Side-chain swaps in a minibinder against a Pedobacter DUF1223 protein

The target is a DUF1223 domain-containing protein from Pedobacter, or possibly one domain of it.

Target sequence: MSIKTTLLLTSLCAISLAFTSELRQPVRNGFAVLELFTSEGCSSCPPADALVAKIETENKDRSVYVLAYHVDYWDRLGWKDTFSERIFSQRQGQYAKWLRLGSVYTPQIVVNGSKEFVGSEEKTLRDAIAASLSEAGNTKLGISLSGHMGESLIMDYQINQPTSGYNLLVAFITPNARNKIERGENKGRTLSHVQIVRSLENFSLNGEENGRVSFLPAKGIQQGSADIIALLQNGKTGKITAVAKLKY

Starting binder: NNNFDFFLSMIKGLLYQLKPEGLTEEKIEEIEEEAEEFKEEVEDIEDKEEFKEELQEFSEEIKEKYQ

Computed backbone of the complex, before any changes:
Amino acid sequence: MSIKTTLLLTSLCAISLAFTSELRQPVRNGFAVLELFTSEGCSSCPPADALVAKIETENKDRSVYVLAYHVDYWDRLGWKDTFSERIFSQRQGQYAKWLRLGSVYTPQIVVNGSKEFVGSEEKTLRDAIAASLSEAGNTKLGISLSGHMGESLIMDYQINQPTSGYNLLVAFITPNARNKIERGENKGRTLSHVQIVRSLENFSLNGEENGRVSFLPAKGIQQGSADIIALLQNGKTGKITAVAKLKY
Amino acid sequence: NNNFDFFLSMIKGLLYQLKPEGLTEEKIEEIEEEAEEFKEEVEDIEDKEEFKEELQEFSEEIKEKYQ
């Protein structure tokens, strides 16, 4: 056997081993998605709103993502929440099903679609964030805006796993707002909000790892004034396995 | 700390979950009466996670009774 044949075989093995090693290494994608369910009509909610604002500021350079959902079930109790939508209450109810919770409430936080607790519990929240950031994961979600169809945005996605049984959620986010509350339990207060979900679209995935979705921007949002957060969520368990963010 | 505000939030959440099941005003009043009795049973609990667990158990009982 020639030295050239031996060198070629050893080079192919080295290339294969390097490729195999690269494919076998877990991708460290530790992240914390904090979904806060809140209301302007809820007197126990302002401390949780303030807590997630503080945490967002402290973690702006880390994979910590805040989504604040204003539920609608306080609206008939003296103050119509500025940002409430029934779909946000429905999302909270879906978490109650996935996590086998006895009730929904405000303030409530769900971390990565899998751990739930009272939204104002600072130590519990910080411990959950630390645990989530330390987790190893293999799933990546890439997103980009690739065009328009009329007023609809077109978004491309790339996911490094099979997607059957998963949902892609797309949220439009207003980074901050302040509102004076003139009635109800918080009458006379000016409430500050961060990472306000303005719309949430849900796309059932059918096994495609690369694909395209279209959706309208949230009503009243101007380009340059919002963020888009996309979540990859297991449709059976509610666990969030990937997150991505764009500026809009 | 305001466990009573959290209790009220939990009751509002419970009524929201039961509303599609056809709650009458009579049933709402019954649930509110049971909630007042339960509030007295748990008002001295200081640990928020323990308090939440008691409320979750109460909510399960009400759902079973009124679904």
């Amino acid at each position: 056997m020639s030295i050239k044949t031996t060198l070629l075989l050893t080079s192919l093995c080295a290339i294969s081993l390097a490729f195999t090693s690269e494919l076998r290494q877990p991708v460290r994608n530790g992240f914390a998605v904090l979904e806060l369910f809140t209301s302007e009509g809820c007197s126990s909610c302002p401390p949780a709103d303030a807590l997630v604002a503080k945490i967002e500021t402290e973690n702006k350079d880390r994979s910590v993502y805040v989504l604040a959902y204003h539920v609608d079930y306080w609206d008939r109790l003296g103050w119509k929440d500025t940002f409430s939508e029934r779909i946000f209450s429905q999302r909270q109810g879906q978490y109650a099903k996935w996590l086998r919770l006895g009730s929904v409430y405000t303030p409530q936080i769900v971390v990565n679609g899998s751990k739930e607790f009272v939204g104002s519990e600072e130590k519990t929240l910080r411990d959950a964030i630390a645990a989530s950031l330390s987790e190893a994961g293999n799933t990546k979600l890439g997103i980009s805006l690739s065009g328009h169809m009329g007023e609809s945005l077109i978004m491309d996605y790339q996911i490094n796993q099979p997607t059957s049984g998963y949902n892609l959620l797309v949220a439009f986010i207003t980074p901050n707002a302040r509102n004076k509350i003139e009635r109800g339990e918080n009458k006379g207060r000016t409430l500050s909000h961060v990472q306000i979900v303005r719309s949430l679209e849900n796309f059932s995935l059918n096994g495609e790892e690369n694909g395209r979705v279209s959706f309208l921007p949230a009503k009243g949002i101007q380009q340059g004034s919002a963020d888009i957060i996309a979540l990859l969520q297991n449709g059976k368990t509610g666990k969030i396995t990937a997150v991505a963010k764009l500026k809009y | 700390n305001n466990n009573f505000d959290f209790f009220l939030s939990m009751i509002k959440g419970l009524l929201y979950q039961l509303k599609p099941e056809g709650l009458t005003e009579e049933k709402i009043e019954e649930i509110e009466e049971e909630a007042e009795e339960f509030k007295e049973e748990v008002e001295d609990i200081e640990d928020k996670e323990e308090f939440k667990e008691e409320l979750q158990e109460f909510s399960e009982e009400i759902k079973e009774k009124y679904q």

Every structure and effect described here was predicted by computer, and none was measured.

1. The first mutant carried E60H, in the binder's third helix, where Glu60 rested against Gly102 of a target loop. In silico, its affinity improved over the starting design. His60 lay against the target's Leu101 and Gly102 and hydrogen-bonded to the backbone of Arg100 and Gly102. Histidine offers a flat ring and can donate hydrogen bonds, which probably suited this exposed backbone better than a carboxylate did. The mutant became the current lead.

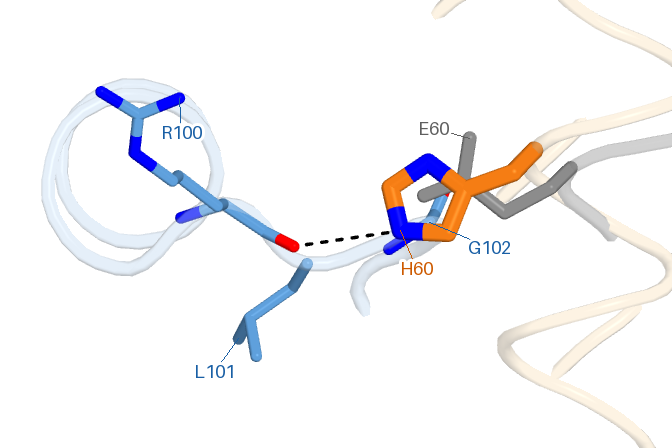
E60H beside target residues Arg100, Leu101 and Gly102, with the old side chain gray, the new one orange and the target's residues blue. The close-ups each come from a single predicted structure, whose polar contacts are dashed; the text counts only contacts that most of the models share.

2. This mutant paired S9A with Q56K. Ser9, in the binder's first helix, hydrogen-bonded to the target's Thr106, while Gln56, in the third, bonded to the target backbone at Gly102 and Ser103. Predicted affinity fell far below that of the current lead, and no reliable binding pose emerged. Alanine has no hydroxyl and lysine no amide, so two polar anchors may have failed together, though either swap could have been responsible. Both were dropped.

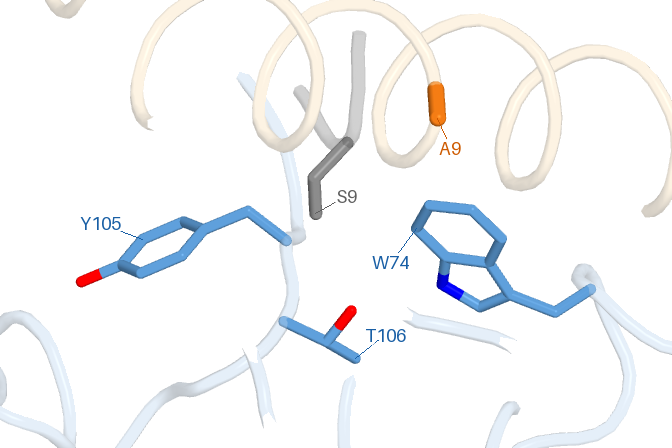
S9A, overlaid on the earlier design's pose, with target residues Trp74, Tyr105 and Thr106.

3. Next came L14F and K52N. The binder's Leu14 made a backbone hydrogen bond to the target's Ser103, and Lys52 lay across the target's Tyr105 and Val118 while forming a salt bridge with Glu116. Set against the current lead, the mutant's computed affinity came out far behind, with its placement on the target uncertain. Asparagine lacks lysine's reach and charge, a plausible cause, but the bulkier Phe14 may also have disturbed the fit. Neither was kept.

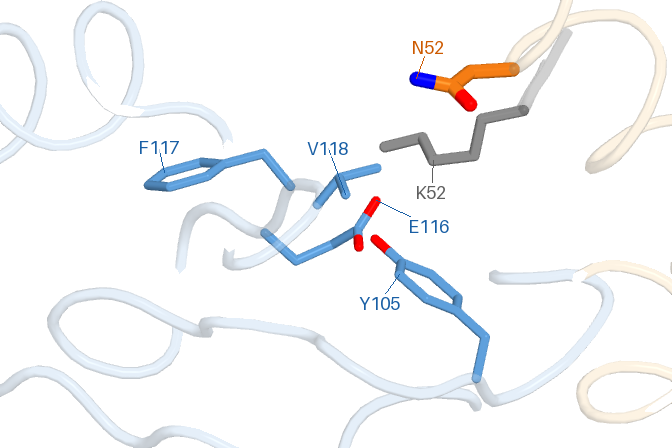
K52N, overlaid on the earlier design's pose, with target residues Tyr105, Glu116, Phe117 and Val118.

4. K12L and K48R replaced two binder lysines. Lys12, in the first helix, touched the target's Trp74 and Leu77, and Lys48, in the third, touched its Val118 and Glu121. In silico, affinity rose above that of the current lead. Leu12 added the target's Tyr73 to the old contacts, and the binder's Leu8 and Ser9 settled against Trp74, although Ser9 lost one bond to Thr106. Arg48 touched only Val118. Leucine on a hydrophobic patch seems the likelier source of the gain, but the swaps were not separated. Both were carried forward.

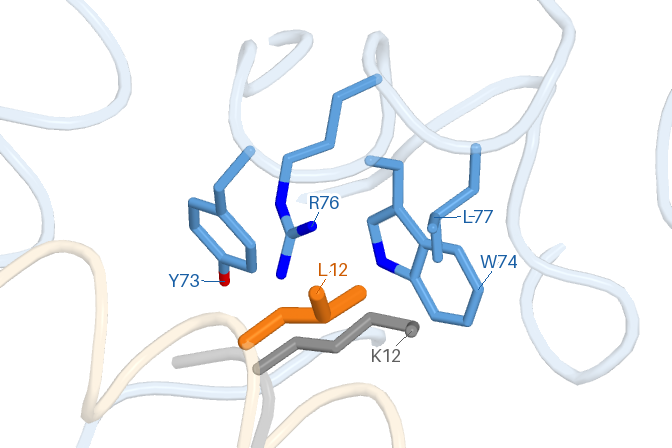
K12L with target residues Tyr73, Trp74, Arg76 and Leu77.

5. M10Q and Q17V both fell in the binder's first helix. Met10 packed against the target's Ser103 and Tyr105 and bonded to Ser103 through its backbone, whereas Gln17 only grazed the target around Gly93, Ala96 and Gly102 to Val104. Modelled affinity dropped sharply from the current lead, and the complex had no dependable arrangement. Glutamine may have been too polar for methionine's place, and valine, which branches close to the backbone, tends to weaken helices. The lead was unchanged.

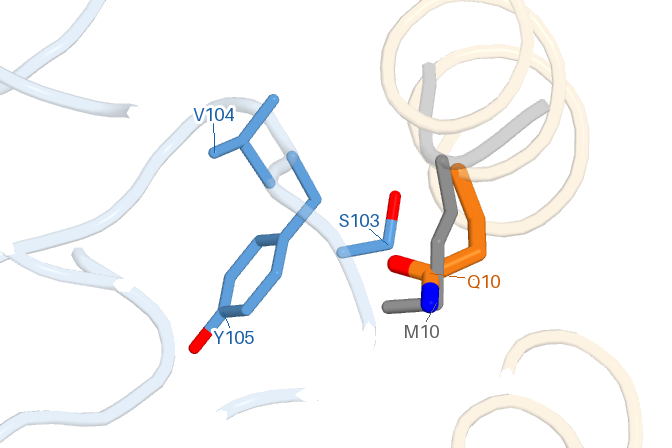
M10Q with target residues Ser103, Val104 and Tyr105.

6. This mutant combined S9R and Y16L. The binder's Ser9 sat among the target's Trp74, Tyr105 and Thr106, bonding to the Thr106 backbone, and Tyr16 leaned on the target's Tyr73 and Ser89. Its predicted affinity finished well behind the current lead, without a trustworthy pose. Like alanine in mutant 2, arginine removed the small hydroxyl that may be needed here, and it could also have crowded the site. Losing the ring at position 16 was another possible cause. Both swaps were discarded.

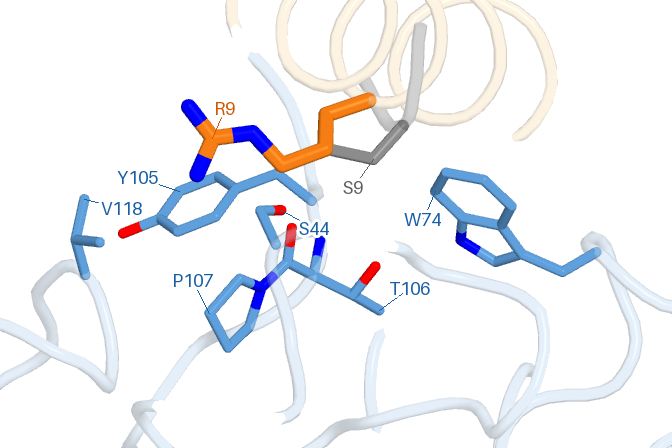
S9R with target residues Ser44, Trp74, Tyr105, Thr106, Pro107 and Val118.

7. L12F alone changed the binder leucine that touched the target's Tyr73, Trp74 and Leu77. In silico, affinity declined relative to the current lead. Phe12 kept Trp74 and Leu77 but exchanged Tyr73 for the target's Arg76. Since both side chains are hydrophobic, shape was probably the issue, with the rigid ring fitting the patch less well. Leu12 stayed.

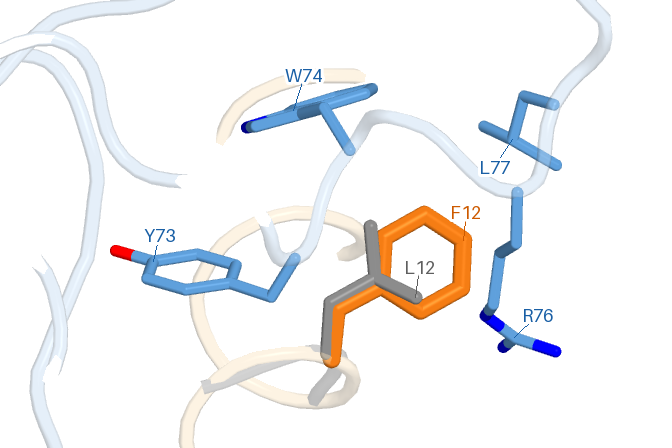
L12F with target residues Tyr73, Trp74, Arg76 and Leu77.

8. Y16F and K19E lay toward the end of the binder's first helix. Tyr16 touched the target's Tyr73 and Ser89, while Lys19 had no lasting partner. Predicted affinity increased over the current lead. Phe16 retained both contacts and added the target's Arg86 and Gln90, and Glu19 formed a salt bridge with Arg86. Shedding the hydroxyl may have let the ring sit closer, and the charge reversal suited an area bearing the target's Arg76 and Arg86. Either could explain the gain, and both entered the lead.

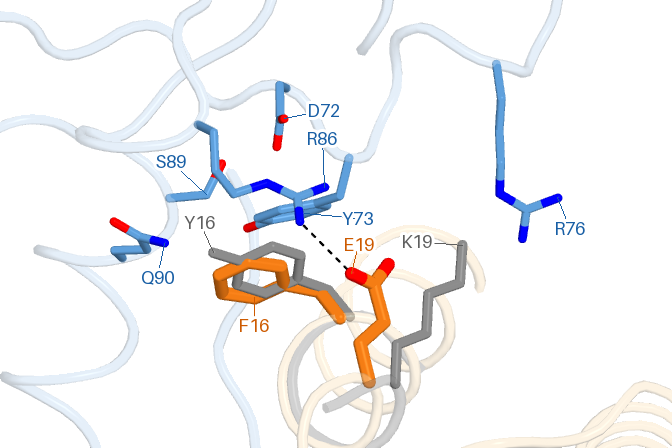
Y16F and K19E with target residues Asp72, Tyr73, Arg76, Arg86, Ser89 and Gln90.

9. P20E and S59G followed. The binder's Pro20 made no consistent contact, and Ser59, in the third helix, rested on the target's Gly102 and Ser103. Compared with the current lead, the mutant's expected affinity came out ahead. Glu20 took over the salt bridge to the target's Arg86 from Glu19 and hydrogen-bonded to the target's Gln90, while Gly59 hardly reached Gly102. The new polar contacts offer the simplest explanation, although glycine might have helped by making room for the target loop. Both swaps were kept.

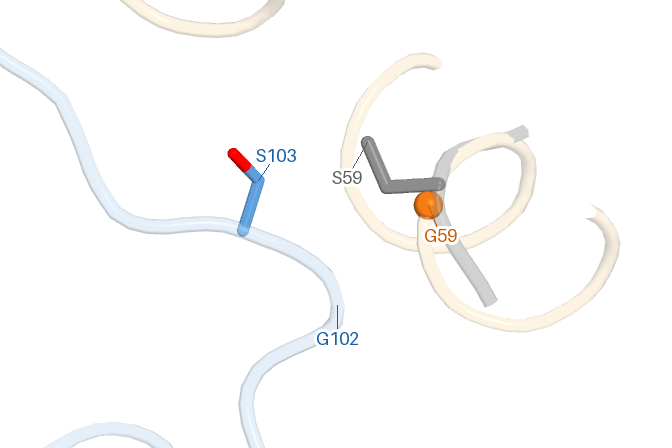
S59G with target residues Gly102 and Ser103.

10. This mutant joined L8K to E20P. The binder's Leu8 packed against the target's Trp74 and Leu77, and Glu20 engaged its Arg86 and Gln90. In silico, affinity fell below that of the current lead. Lys8 kept Trp74 and traded Leu77 for a salt bridge with the target's Glu185. The restored Pro20 found no regular partner, and the binder's Glu19 returned to Arg86. Losing the Glu20 contacts was a likely cost, though this pair alone could not establish that. The lead stood.

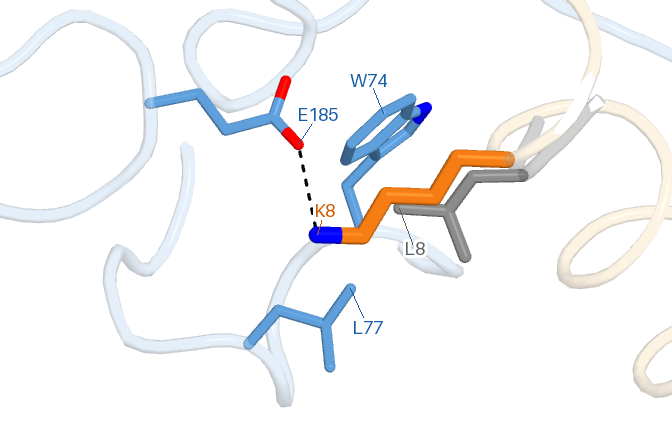
L8K with target residues Trp74, Leu77 and Glu185.

11. Here L8K, again replacing the leucine on the target's Trp74 and Leu77, came with D5H. The binder's Asp5 hydrogen-bonded to the target's Ser43 and Ser44 and touched Trp74, but lay near the like-charged Glu185. Computed affinity roughly matched the current lead. His5 kept only a bond to Ser43, and Lys8 again paired with Glu185. Better charge matching may have offset the lost contacts. Neither swap was adopted.

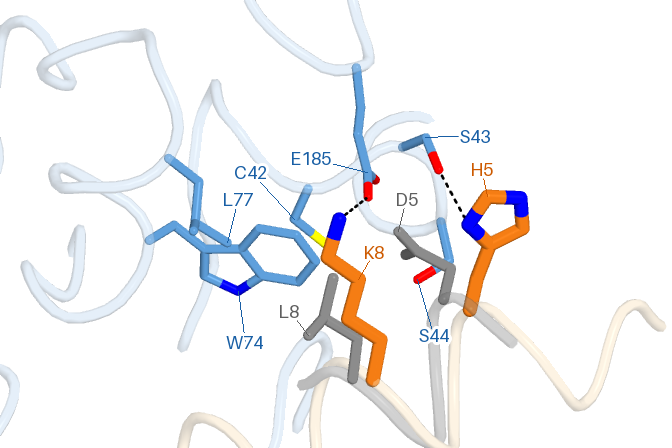
D5H and L8K with target residues Cys42, Ser43, Ser44, Trp74, Leu77 and Glu185.

12. L8K was then combined with K27Q. Leu8 met the target's Trp74 and Leu77, whereas Lys27, in the binder's second helix, had no stable target contact. Set against the current lead, predicted affinity came out about even. Gln27 also stayed clear of the target, and Lys8 once more exchanged Leu77 for Glu185. That exchange therefore looked neutral, which pointed to E20P as the main cost in mutant 10. The lead was retained.

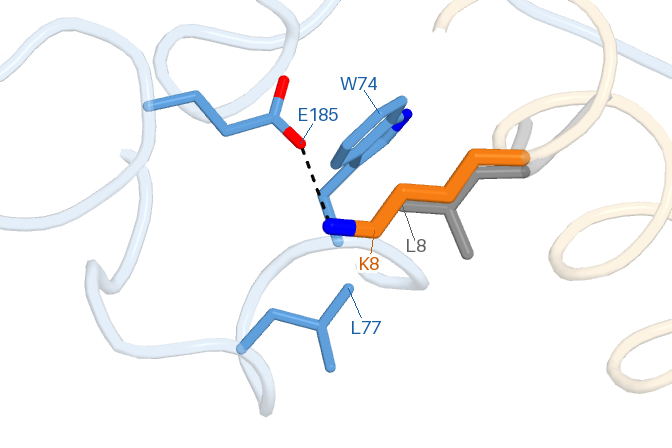
L8K shown with the target's Trp74, Leu77 and Glu185.

13. E21S replaced a binder glutamate at the end of the first helix that formed a salt bridge with the target's Lys97. In silico, affinity was on par with the current lead. Ser21 made no persistent contact, so the bridge apparently added little, as is common for charge pairs exposed to water. Glu21 remained.

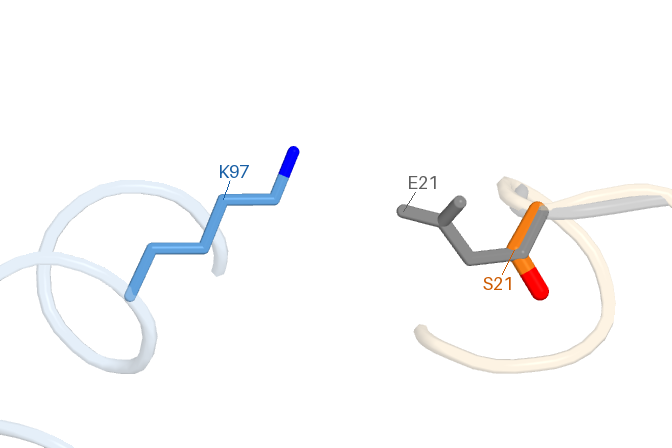
E21S with target residue Lys97.

14. This mutant carried F4E and D5H. The binder's Phe4 had no regular target partner, and Asp5 engaged the target's Ser43, Ser44 and Trp74. Modelled affinity stayed about level with the current lead. Glu4 gained no contact, and His5 again bonded only to Ser43. With position 4 off the interface, this suggested that aspartate's extra contacts were dispensable, perhaps because its repulsion from the target's Glu185 cancelled their benefit. Neither swap was taken up.

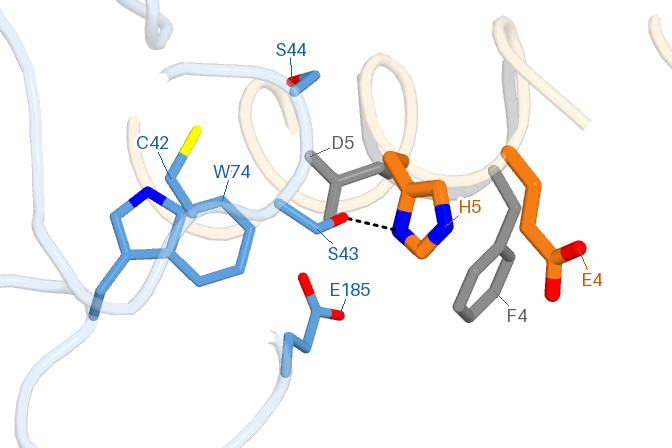
D5H and F4E with target residues Cys42, Ser43, Ser44, Trp74 and Glu185.

15. D5H was also tried with Q17L. The binder's Asp5 held the target's Ser43 and Ser44, and Gln17 by now touched the target's Val104 and bonded to its backbone. Expected affinity came out even with the current lead. His5 behaved as before, while Leu17 gave up the hydrogen bond and lay against the target's Ser103 and Val104. Nonpolar contact may have made up for the bond. The lead did not change.

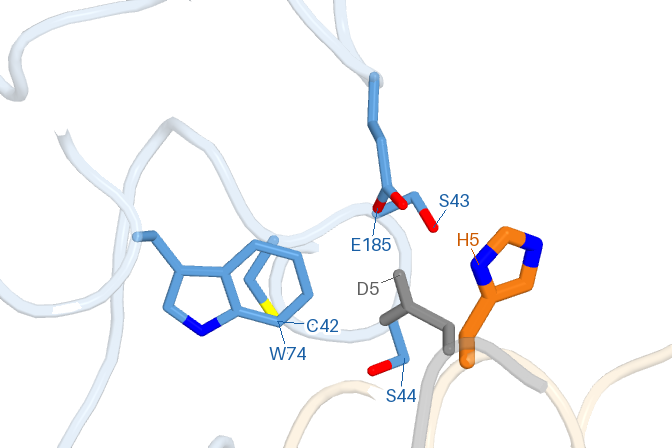
D5H with target residues Cys42, Ser43, Ser44, Trp74 and Glu185.

16. F6M accompanied Q17L. The binder's Phe6 rested on the target's Tyr105 and Val118, and Gln17 bonded to the backbone of its Val104. In silico, affinity was similar to that of the current lead. Leu17 again met Ser103 and Val104, but Met6 merely brushed Val118, and the binder's Asp5 and Lys63 each lost a hydrogen bond. The contacts did not explain why these losses cost so little. Neither swap was kept.

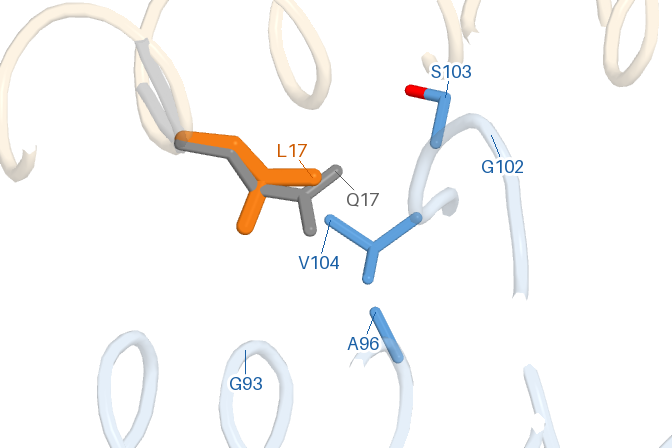
Q17L with target residues Gly93, Ala96, Gly102, Ser103 and Val104.

The best design was mutant 9, which had accumulated K12L, Y16F, K19E, P20E, K48R, S59G and E60H. Its interface was modelled with confidence, and its predicted affinity was far above that of the starting binder.

Final binder: NNNFDFFLSMILGLLFQLEEEGLTEEKIEEIEEEAEEFKEEVEDIEDREEFKEELQEFGHEIKEKYQ

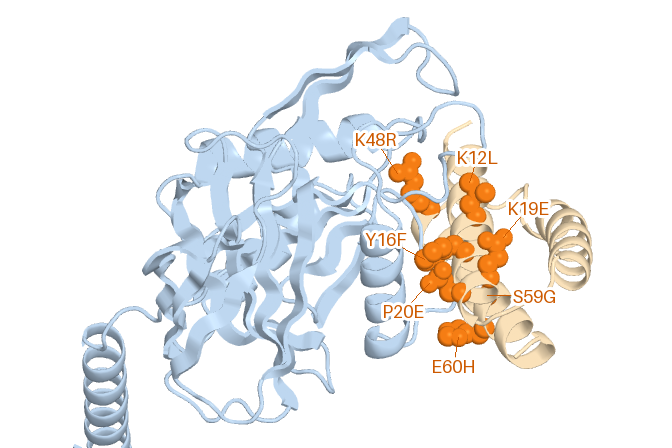
The whole final complex, with the target pale blue, the binder pale orange and the side chains that differ from the start as orange spheres.

Along the binder's first helix, the predictions favor leucine at 12 on the target's Tyr73, Trp74 and Leu77, and phenylalanine at 16 between its Tyr73 and the helix bearing Ser89. They also favor acidic side chains at 19 and 20, which in the final model met the target's Arg76 and Arg86, respectively. On the third helix, the best-isolated gain was histidine at 60, bonding to the target backbone at Arg100 and Gly102. Arg48, finally paired with the target's Glu121, and Gly59 arrived alongside other swaps, so their own value is uncertain.

The predictions also favor keeping the binder's small, polar Ser9 at the target's Thr106, nonpolar Met10 on Tyr105, long, positive Lys52 at Glu116, and the amide of Gln56 on the Gly102 and Ser103 backbone, although each was changed only as part of a pair. Binder positions 4, 5, 6, 8, 21 and 27 tolerated the swaps tried, and 17 accepted leucine, all without predicted gain. The changes to avoid are phenylalanine at 12, probably proline at 20, and the paired swaps that removed the likely anchors at 9, 10, 52 and 56.